# Shaping a minibinder against CheZ

Our target is the chemotaxis protein CheZ from Phenylobacterium sp., possibly a single domain of it: MERVRISPAKALDLLAGEIAMACHASQHLDDTLGKMLELIAPEERLKVMQDLHAIDLLNQHLTALANFARDLGLQASEEAAVDLTSALSHITLGDVVKRIEGAATGVGFGAVDEDGDLDLF

Our starting binder has 65 residues: MSEETREQIRSIIERLSDIKRLLAEIKEAYAAEGDESPFMKAVFAFLDAADEEASKQIEVLRRLL

This is the structural model for those sequences.
């Protein structure tokens, strides 16, 4: 089995990317539910509006954290690599595993073999 | 709420859960290395903050299901 090792800089960049993708998905959901709000029962409408506001606020926090991670990673040394082999065995989203393995083996993100994973938007 | 929307919510929860798992594994791996530099302390602070925020978003998303 090939070991999956990445530097702190690469780990931060990878995490920032994964967080950003989750935030993008959550923003799309927020937009969808916002447009459909009048179709929700009146007695539940306020609660859903509060949850949508909470999602938007949390997305802003996560986006800021992702940007922080990218900035921190740009200041990083490549000295300490971490072995992620065990962690990857537990991840259910195959596109995430492929991106991490690509980063660990030195395959550039622009040269990812599975076009669909990077070209979804 | 449509089943398509519920599937979107579940997918986002699954993605955030995978992120939390990755955060935990990275934290454990780097903690084992014993690096206490200011840079790695900032990394650990980020890992903890991201985990907390992801948990909060999962909680809100579950309320929408």
């Amino acid at each position: 089995m090939e070991r999956v090792r990445i530097s702190p800089a690469k780990a931060l960049d990878l995490l920032a990317g994964e967080i950003a993708m989750a935030c993008h998905a959550s923003q799309h959901l927020d937009d969808t539910l916002g447009k459909m709000l009048e179709l929700i029962a009146p007695e539940e409408r306020l609660k859903v509006m509060q949850d949508l506001h909470a999602i938007d606020l949390l997305n802003q926090h996560l986006t800021a954290l992702a940007n922080f991670a990218r900035d921190l990673g740009l200041q990083a040394s490549e000295e300490a690599a971490v072995d992620l082999t065990s962690a990857l065995s537990h991840i259910t989203l195959g596109d995430v595993v492929k991106r991490i393995e690509g980063a660990a083996t030195g395959v550039g993100f622009g040269a990812v073999d599975e076009d669909g994973d990077l070209d979804l938007f | 709420m449509s089943e398509e929307t519920r599937e979107q919510i579940r997918s986002i929860i699954e993605r955030l859960s995978d992120i939390k798992r990755l955060l935990a594994e990275i934290k454990e791996a780097y903690a084992a290395e014993g690096d206490e530099s200011p840079f790695m302390k900032a990394v650990f602070a980020f890992l903890d903050a991201a985990d907390e925020e992801a948990s909060k978003q999962i909680e809100v998303l579950r309320r929408l299901l």

The site is largely helical and hydrophobic. The binder's first helix runs along the target's L29, A22, I19 and L15, while its second lies against L72, F68, L65, L58 and I55. Keep in mind that every structure and outcome here is computed, not measured.

## 1. D18L+I26L+F46V

In this binder, D18L+I26L+F46V sharply reduces predicted binding. In the first helix, D18 hydrogen-bonds to the target's T92 and L93, which leucine cannot do, and position 26 loses the target's L15. In the second, F46 spreads across the target's L12, L15, I19, L65, F68 and A69, whereas valine reaches only F68 and A69. Any of these losses could matter, and we keep the starting design.

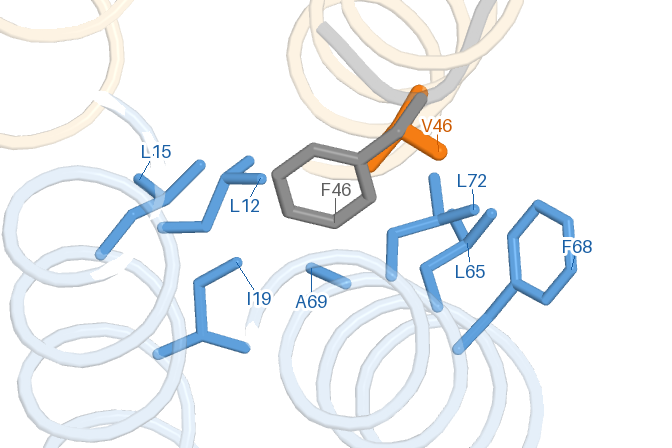
F46V, with the old side chain in gray, the new in orange, and target residues including L12, L15, I19 and F68 in blue. The close-ups each come from a single predicted structure, whose polar contacts are dashed; the text counts only contacts that most of the models share.

## 2. F46L

For F46L alone, the prediction is that binding worsens. Leucine holds the target's L65, F68 and A69 but lets go of L12, L15 and I19. Being hydrophobic is apparently not enough: the ring's reach seems necessary to bridge both sides of this patch.

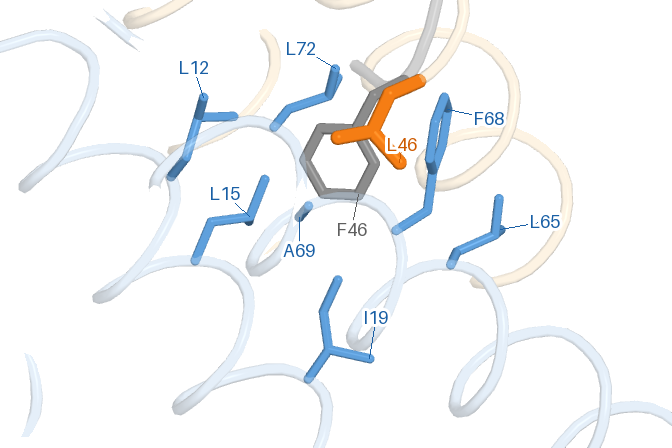
F46L among the target's L12, L15, I19, L65, F68 and A69.

## 3. A50I

If we make A50I, binding is likely to be much poorer. This second-helix alanine only grazes the target's I19, L62 and L65. Isoleucine rests against I19 and L65, but the binder's L16, L22 and I26 all lose contacts. The added bulk may wedge the first helix away, so we keep alanine.

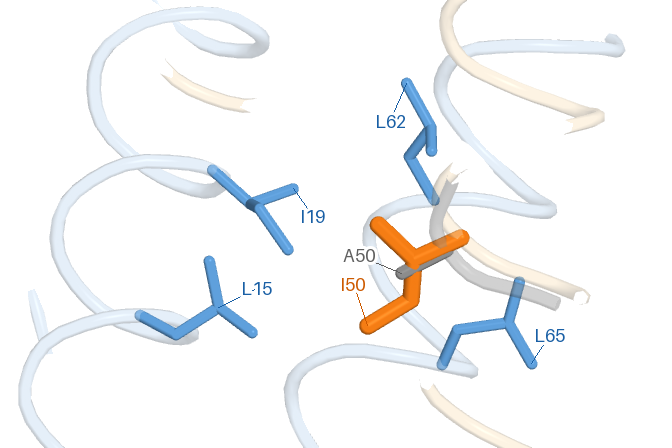
A50I beside the target's L15, I19, L62 and L65.

## 4. L23F+E25L+F46Q

Versus the best design so far, L23F+E25L+F46Q is probably a far weaker binder. Originally, L23 touches the target's L15, E25 touches its A87, and F46 covers the hydrophobic patch. The variant cannot be placed reliably, so we have no new contacts to read. A polar glutamine in that patch is a plausible culprit, though the mutations cannot be separated.

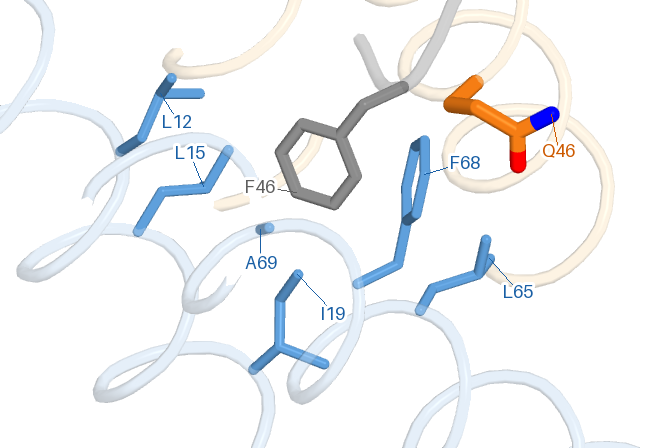
F46Q with the target's L12, L15, I19, L65, F68 and A69.

## 5. I12Y+L22M+Y30H

On this prediction, I12Y+L22M+Y30H would make binding much weaker. All are in the first helix, where I12 meets the target's A25 and L29, L22 meets L15 and I100, and Y30 hydrogen-bonds to the backbone of S7. No trustworthy pose emerges. Tyrosine may be too bulky at 12, or histidine too short at 30, but we cannot assign blame.

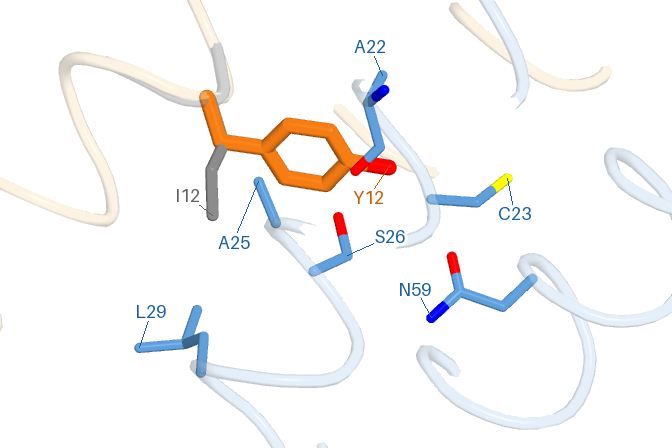
I12Y laid onto the earlier design's pose, near the target's A22, A25, S26 and L29.

## 6. F39Y

Put simply, F39Y is expected to make this binder stick more tightly. In the second helix, F39 touches the target's P8, L12, L72 and A76. Tyrosine keeps L72 and A76 and adds a hydrogen bond to the backbone of L72, which plausibly outweighs the lost packing. Elsewhere, the binder's Q57 gains a hydrogen bond to the target's S26. This becomes the best design so far.

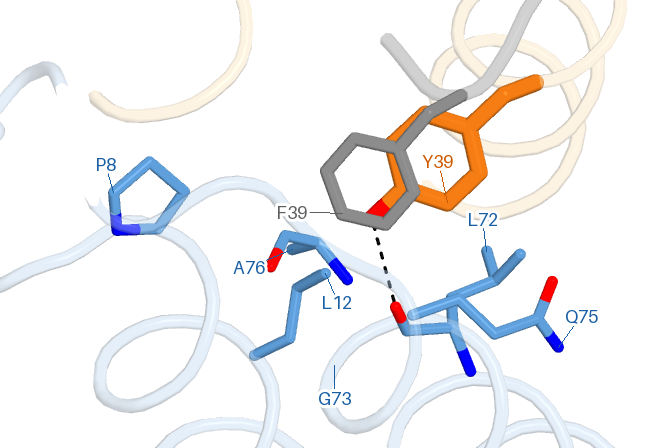
F39Y with the target's P8, L12, L72 and A76.

## 7. V43A

In this binder, V43A greatly reduces predicted binding. One turn along from Y39, valine leans on the target's L72, which alanine hardly reaches. That is a small change for so large an effect, so valine may also support the neighboring aromatic side chains. It stays.

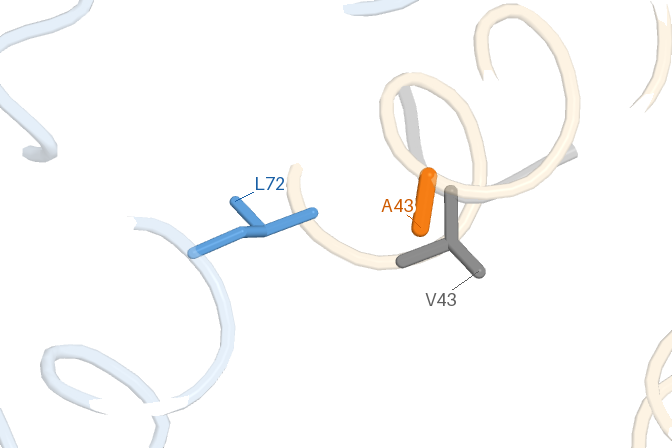
V43A beside the target's L72, with the old binder laid onto the new pose.

## 8. L61Y

With L61Y, the prediction is that binding holds. Near the end of the second helix, leucine touches the target's I55. Tyrosine keeps that contact, adds L29 and hydrogen-bonds to S26. However, the binder's Q57 loses its own bond to S26, so we may just be trading one partner for another. We do not carry it forward.

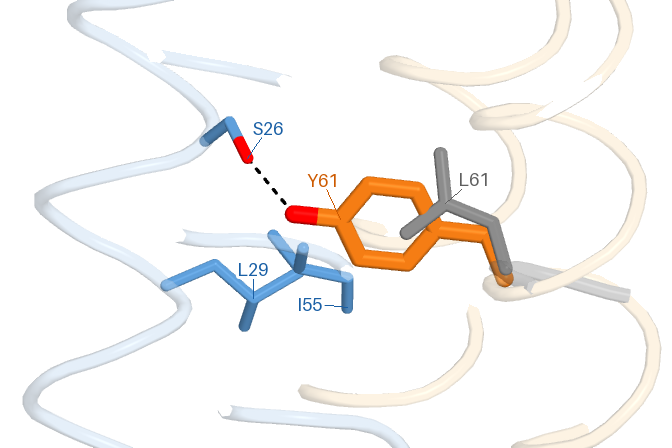
L61Y with the target's S26, L29 and I55.

## 9. E14P

If we make E14P, binding is likely to be much poorer. Glutamate only brushes the target's T92 and L93, and proline still brushes L93, so contacts explain little. Proline lacks the backbone hydrogen a helix needs, and probably distorts the first helix.

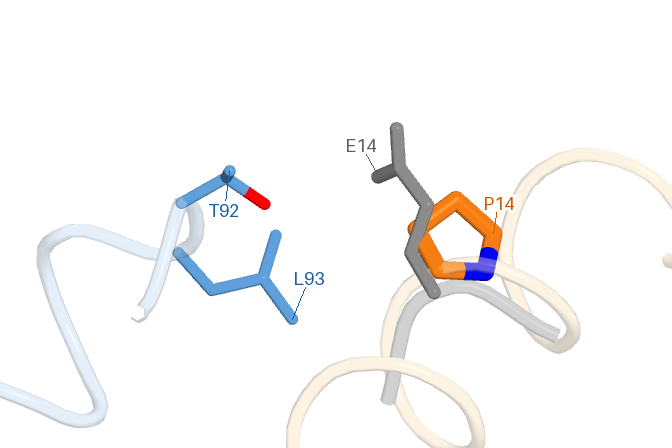
E14P near the target's T92 and L93.

## 10. Q57R

Versus the best design so far, Q57R is probably a far weaker binder. This second-helix glutamine hydrogen-bonds to the target's S26 and N59 and lies against L58. With arginine, the model finds no convincing arrangement. A long, charged side chain may be hard to accommodate here.

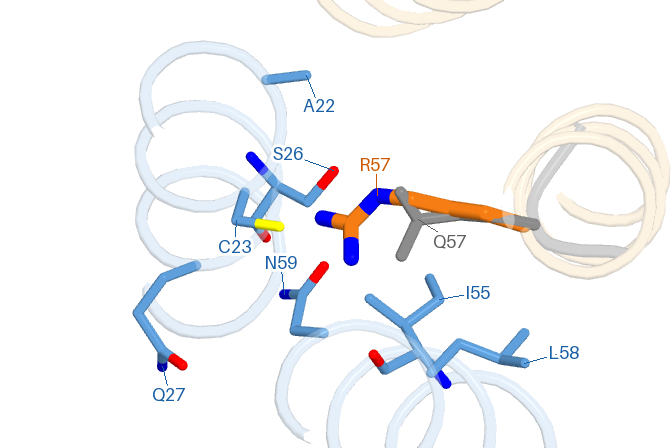
Q57R laid onto the earlier design's pose, near the target's S26, I55, L58 and N59.

## 11. Q57L

On this prediction, Q57L would make binding stronger. Leucine gives up the hydrogen bonds to the target's S26 and N59, keeps L58 and adds I55. A sheltered hydrogen bond must repay the cost of shedding water, and compact nonpolar packing seems the better bargain here. The best design so far now carries F39Y+Q57L.

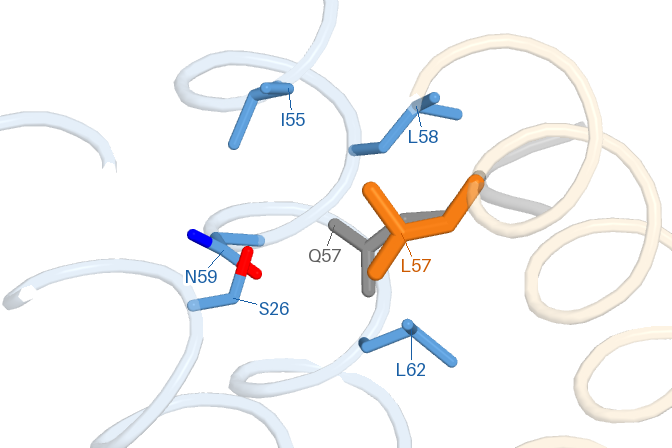
Q57L with the target's S26, I55, L58 and N59.

## 12. E25S

Put simply, E25S is expected to leave this binder sticking about as well as before. From the first helix, glutamate touches the target's A87 and hydrogen-bonds to H90. Serine keeps only A87, suggesting that the bond contributes little. With nothing gained, E25 stays.

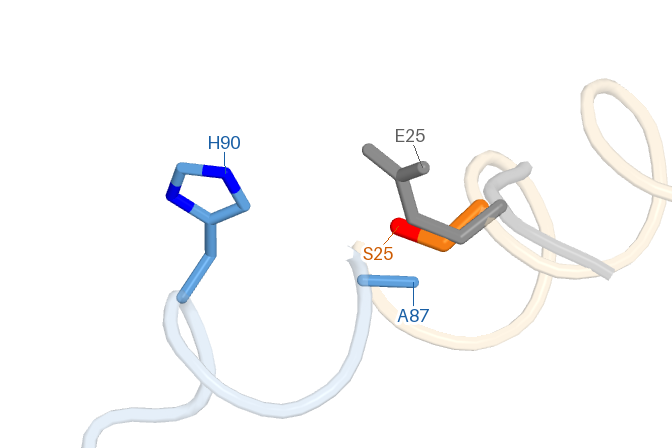
E25S beside the target's A87 and H90.

## 13. I26L

In this binder, I26L does not appreciably alter predicted binding. Leucine preserves isoleucine's contacts with the target's L15 and L84 and adds A11. We keep isoleucine, but learn that this mutation is unlikely to explain the drop in design 1 by itself.

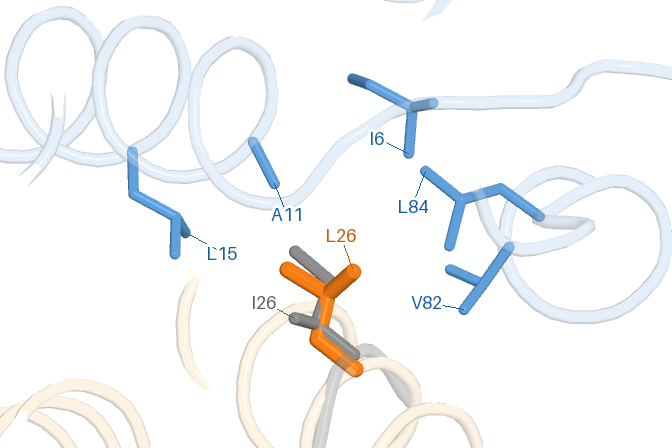
I26L with the target's A11, L15 and L84.

## 14. Y30R

For Y30R, the prediction is that binding worsens greatly. Toward the end of the first helix, tyrosine rests on the target's P8 and V82 and hydrogen-bonds to the backbone of I6 and S7. The arginine variant has no dependable pose. Arginine can donate hydrogen bonds, but presumably cannot replace a rigid ring that packs while positioning its hydroxyl.

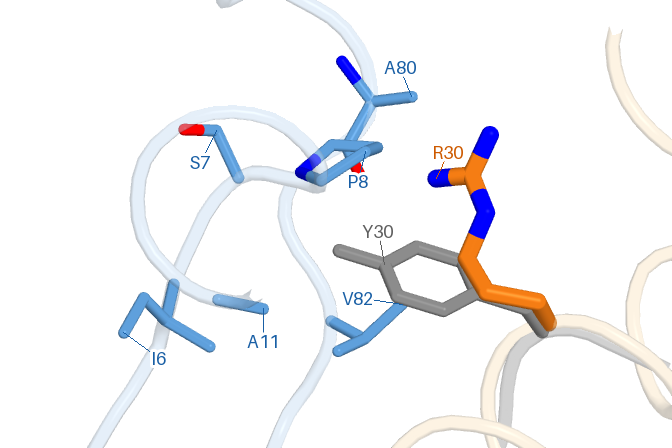
Y30R laid onto the earlier design's pose, near the target's I6, S7, P8 and V82.

## 15. R21M+L22M+F46Q

If we make R21M+L22M+F46Q, binding is likely to be far poorer. Beforehand, R21 touches the target's H90, L22 meets L15, I91 and I100, and F46 fills its patch. Afterward, the binder's placement is uncertain. Glutamine at 46 is again a suspect, but L22M also appeared in design 5, and neither is isolated.

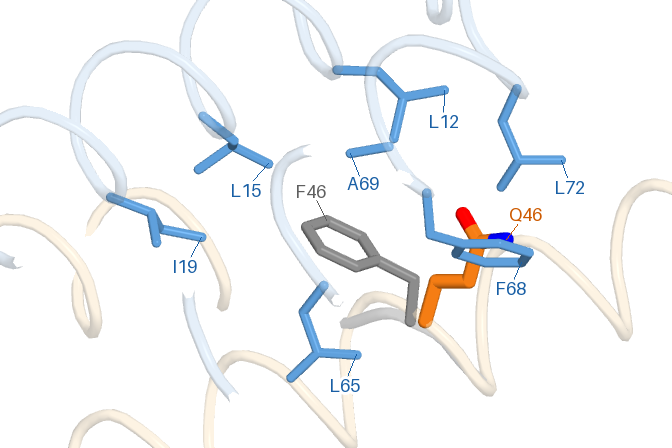
F46Q laid onto the earlier design's pose, among the target's L12, L15, I19, L65 and F68.

## 16. I19E

Versus the best design so far, I19E is probably a much weaker binder. The binder's I19, in the first helix, lies against the target's E18 and I19. Glutamate loses the hydrophobic partner and brings its negative charge close to E18. Repulsion and lost packing likely both contribute.

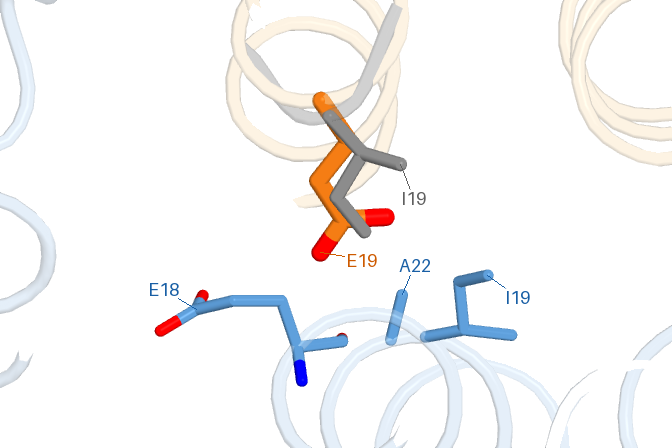
I19E facing the target's E18, I19 and A22.

## 17. F46A

On this prediction, F46A would make binding much weaker. Of the whole patch under the ring, alanine retains only the target's F68, and the binder's L16, L22 and I26 lose contacts too. Together with valine and leucine, this suggests that the space needs filling, and that the ring helps seat the other helix.

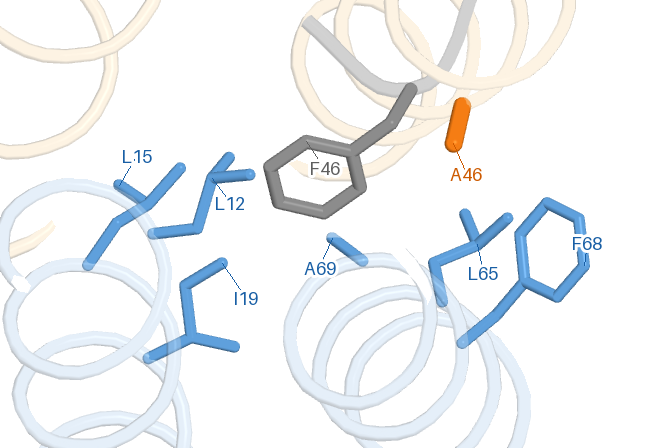
F46A with the target's L12, L15, I19, L65, F68 and A69.

## 18. E14I+L16I+L47A

Put simply, E14I+L16I+L47A is expected to make this binder stick less tightly. In the first helix, I14 adds the target's T92 to the existing L93 contact, while I16 mostly withdraws from A22. In the second, alanine at 47 loses leucine's faint touch on L15. The binder's own packing may also suffer, but no single cause stands out, and we keep none of these mutations.

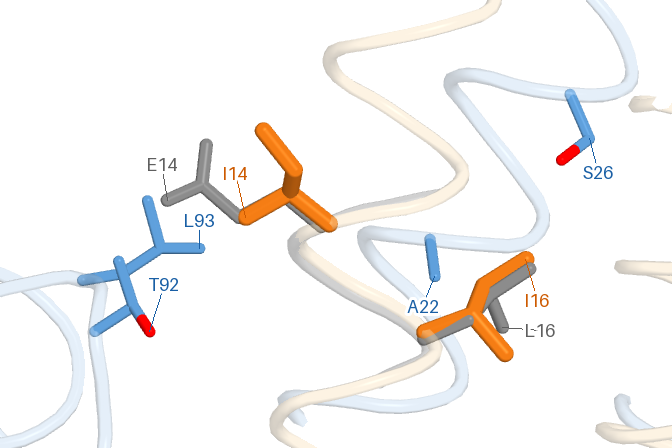
E14I and L16I with the target's A22, S26, T92 and L93.

## 19. I12V+I26F+L61Y

In this binder, I12V+I26F+L61Y boosts predicted binding. Valine at 12 keeps the target's A25 and trades L29 for S26. Phenylalanine at 26 gives up L84 but spans I6, A11, L14 and L15. Tyrosine at 61, where leucine only skimmed L29 and I55, packs against both and hydrogen-bonds to the side chain and backbone of S26.

The smaller valine may make room for that tyrosine, or the new ring at 26 may supply the gain. L61Y alone was neutral in an earlier background, so we credit only the combination, which we keep.

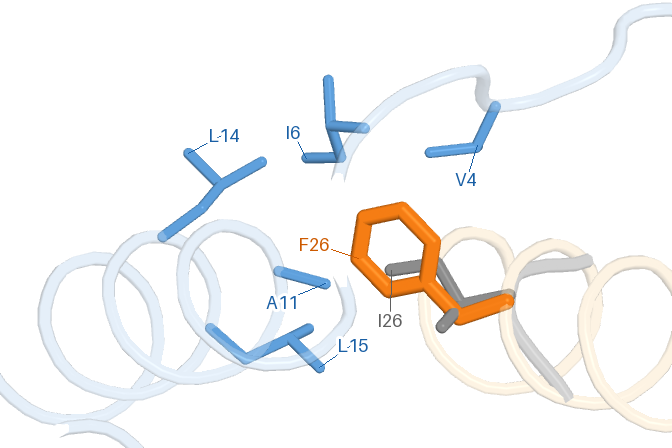
I26F with the target's I6, A11, L14 and L15, the old binder laid onto the new pose.

## What this target wants

The overall best design carries I12V+I26F+F39Y+Q57L+L61Y and is predicted to bind far better than the start, with a confidently modelled interface: MSEETREQIRSVIERLSDIKRLLAEFKEAYAAEGDESPYMKAVFAFLDAADEEASKLIEVYRRLL

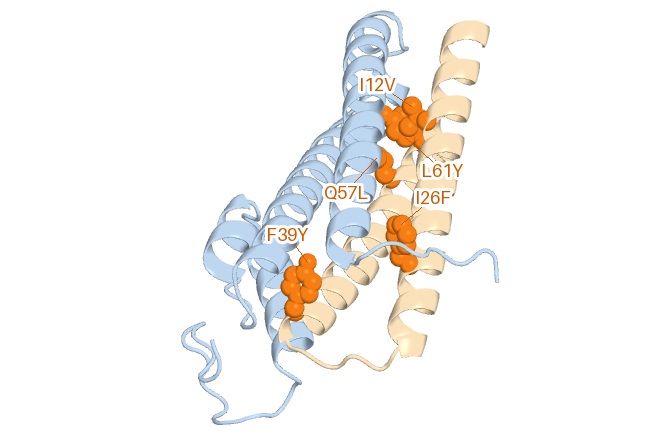
The final complex, with the target in pale blue, the binder in pale orange, and side chains that differ from the start as orange spheres.

The predictions favor a hydrophobic center built around the binder's F46, whose ring bridges the target's L12, L15, I19, L65, F68 and A69. Around it, they favor isoleucine at 19, valine at 43 and a small alanine at 50. Further along, leucine at 57 suits the target's I55 and L58 better than glutamine or arginine.

They also favor tyrosines at binder positions 30 and 39, where a ring packs and a hydroxyl can reach the target's backbone. Position 26 accepts different hydrophobic side chains, with phenylalanine there, valine at 12 and tyrosine at 61 supported as a set. Position 25 seems forgiving.

What they disfavor is shrinking 43 or 46, crowding 50, placing an acid at 19 beside the target's E18, putting arginine at 30 or 57, and interrupting the first helix with proline. An added contact appears to help only when the rest of the interface stays well seated.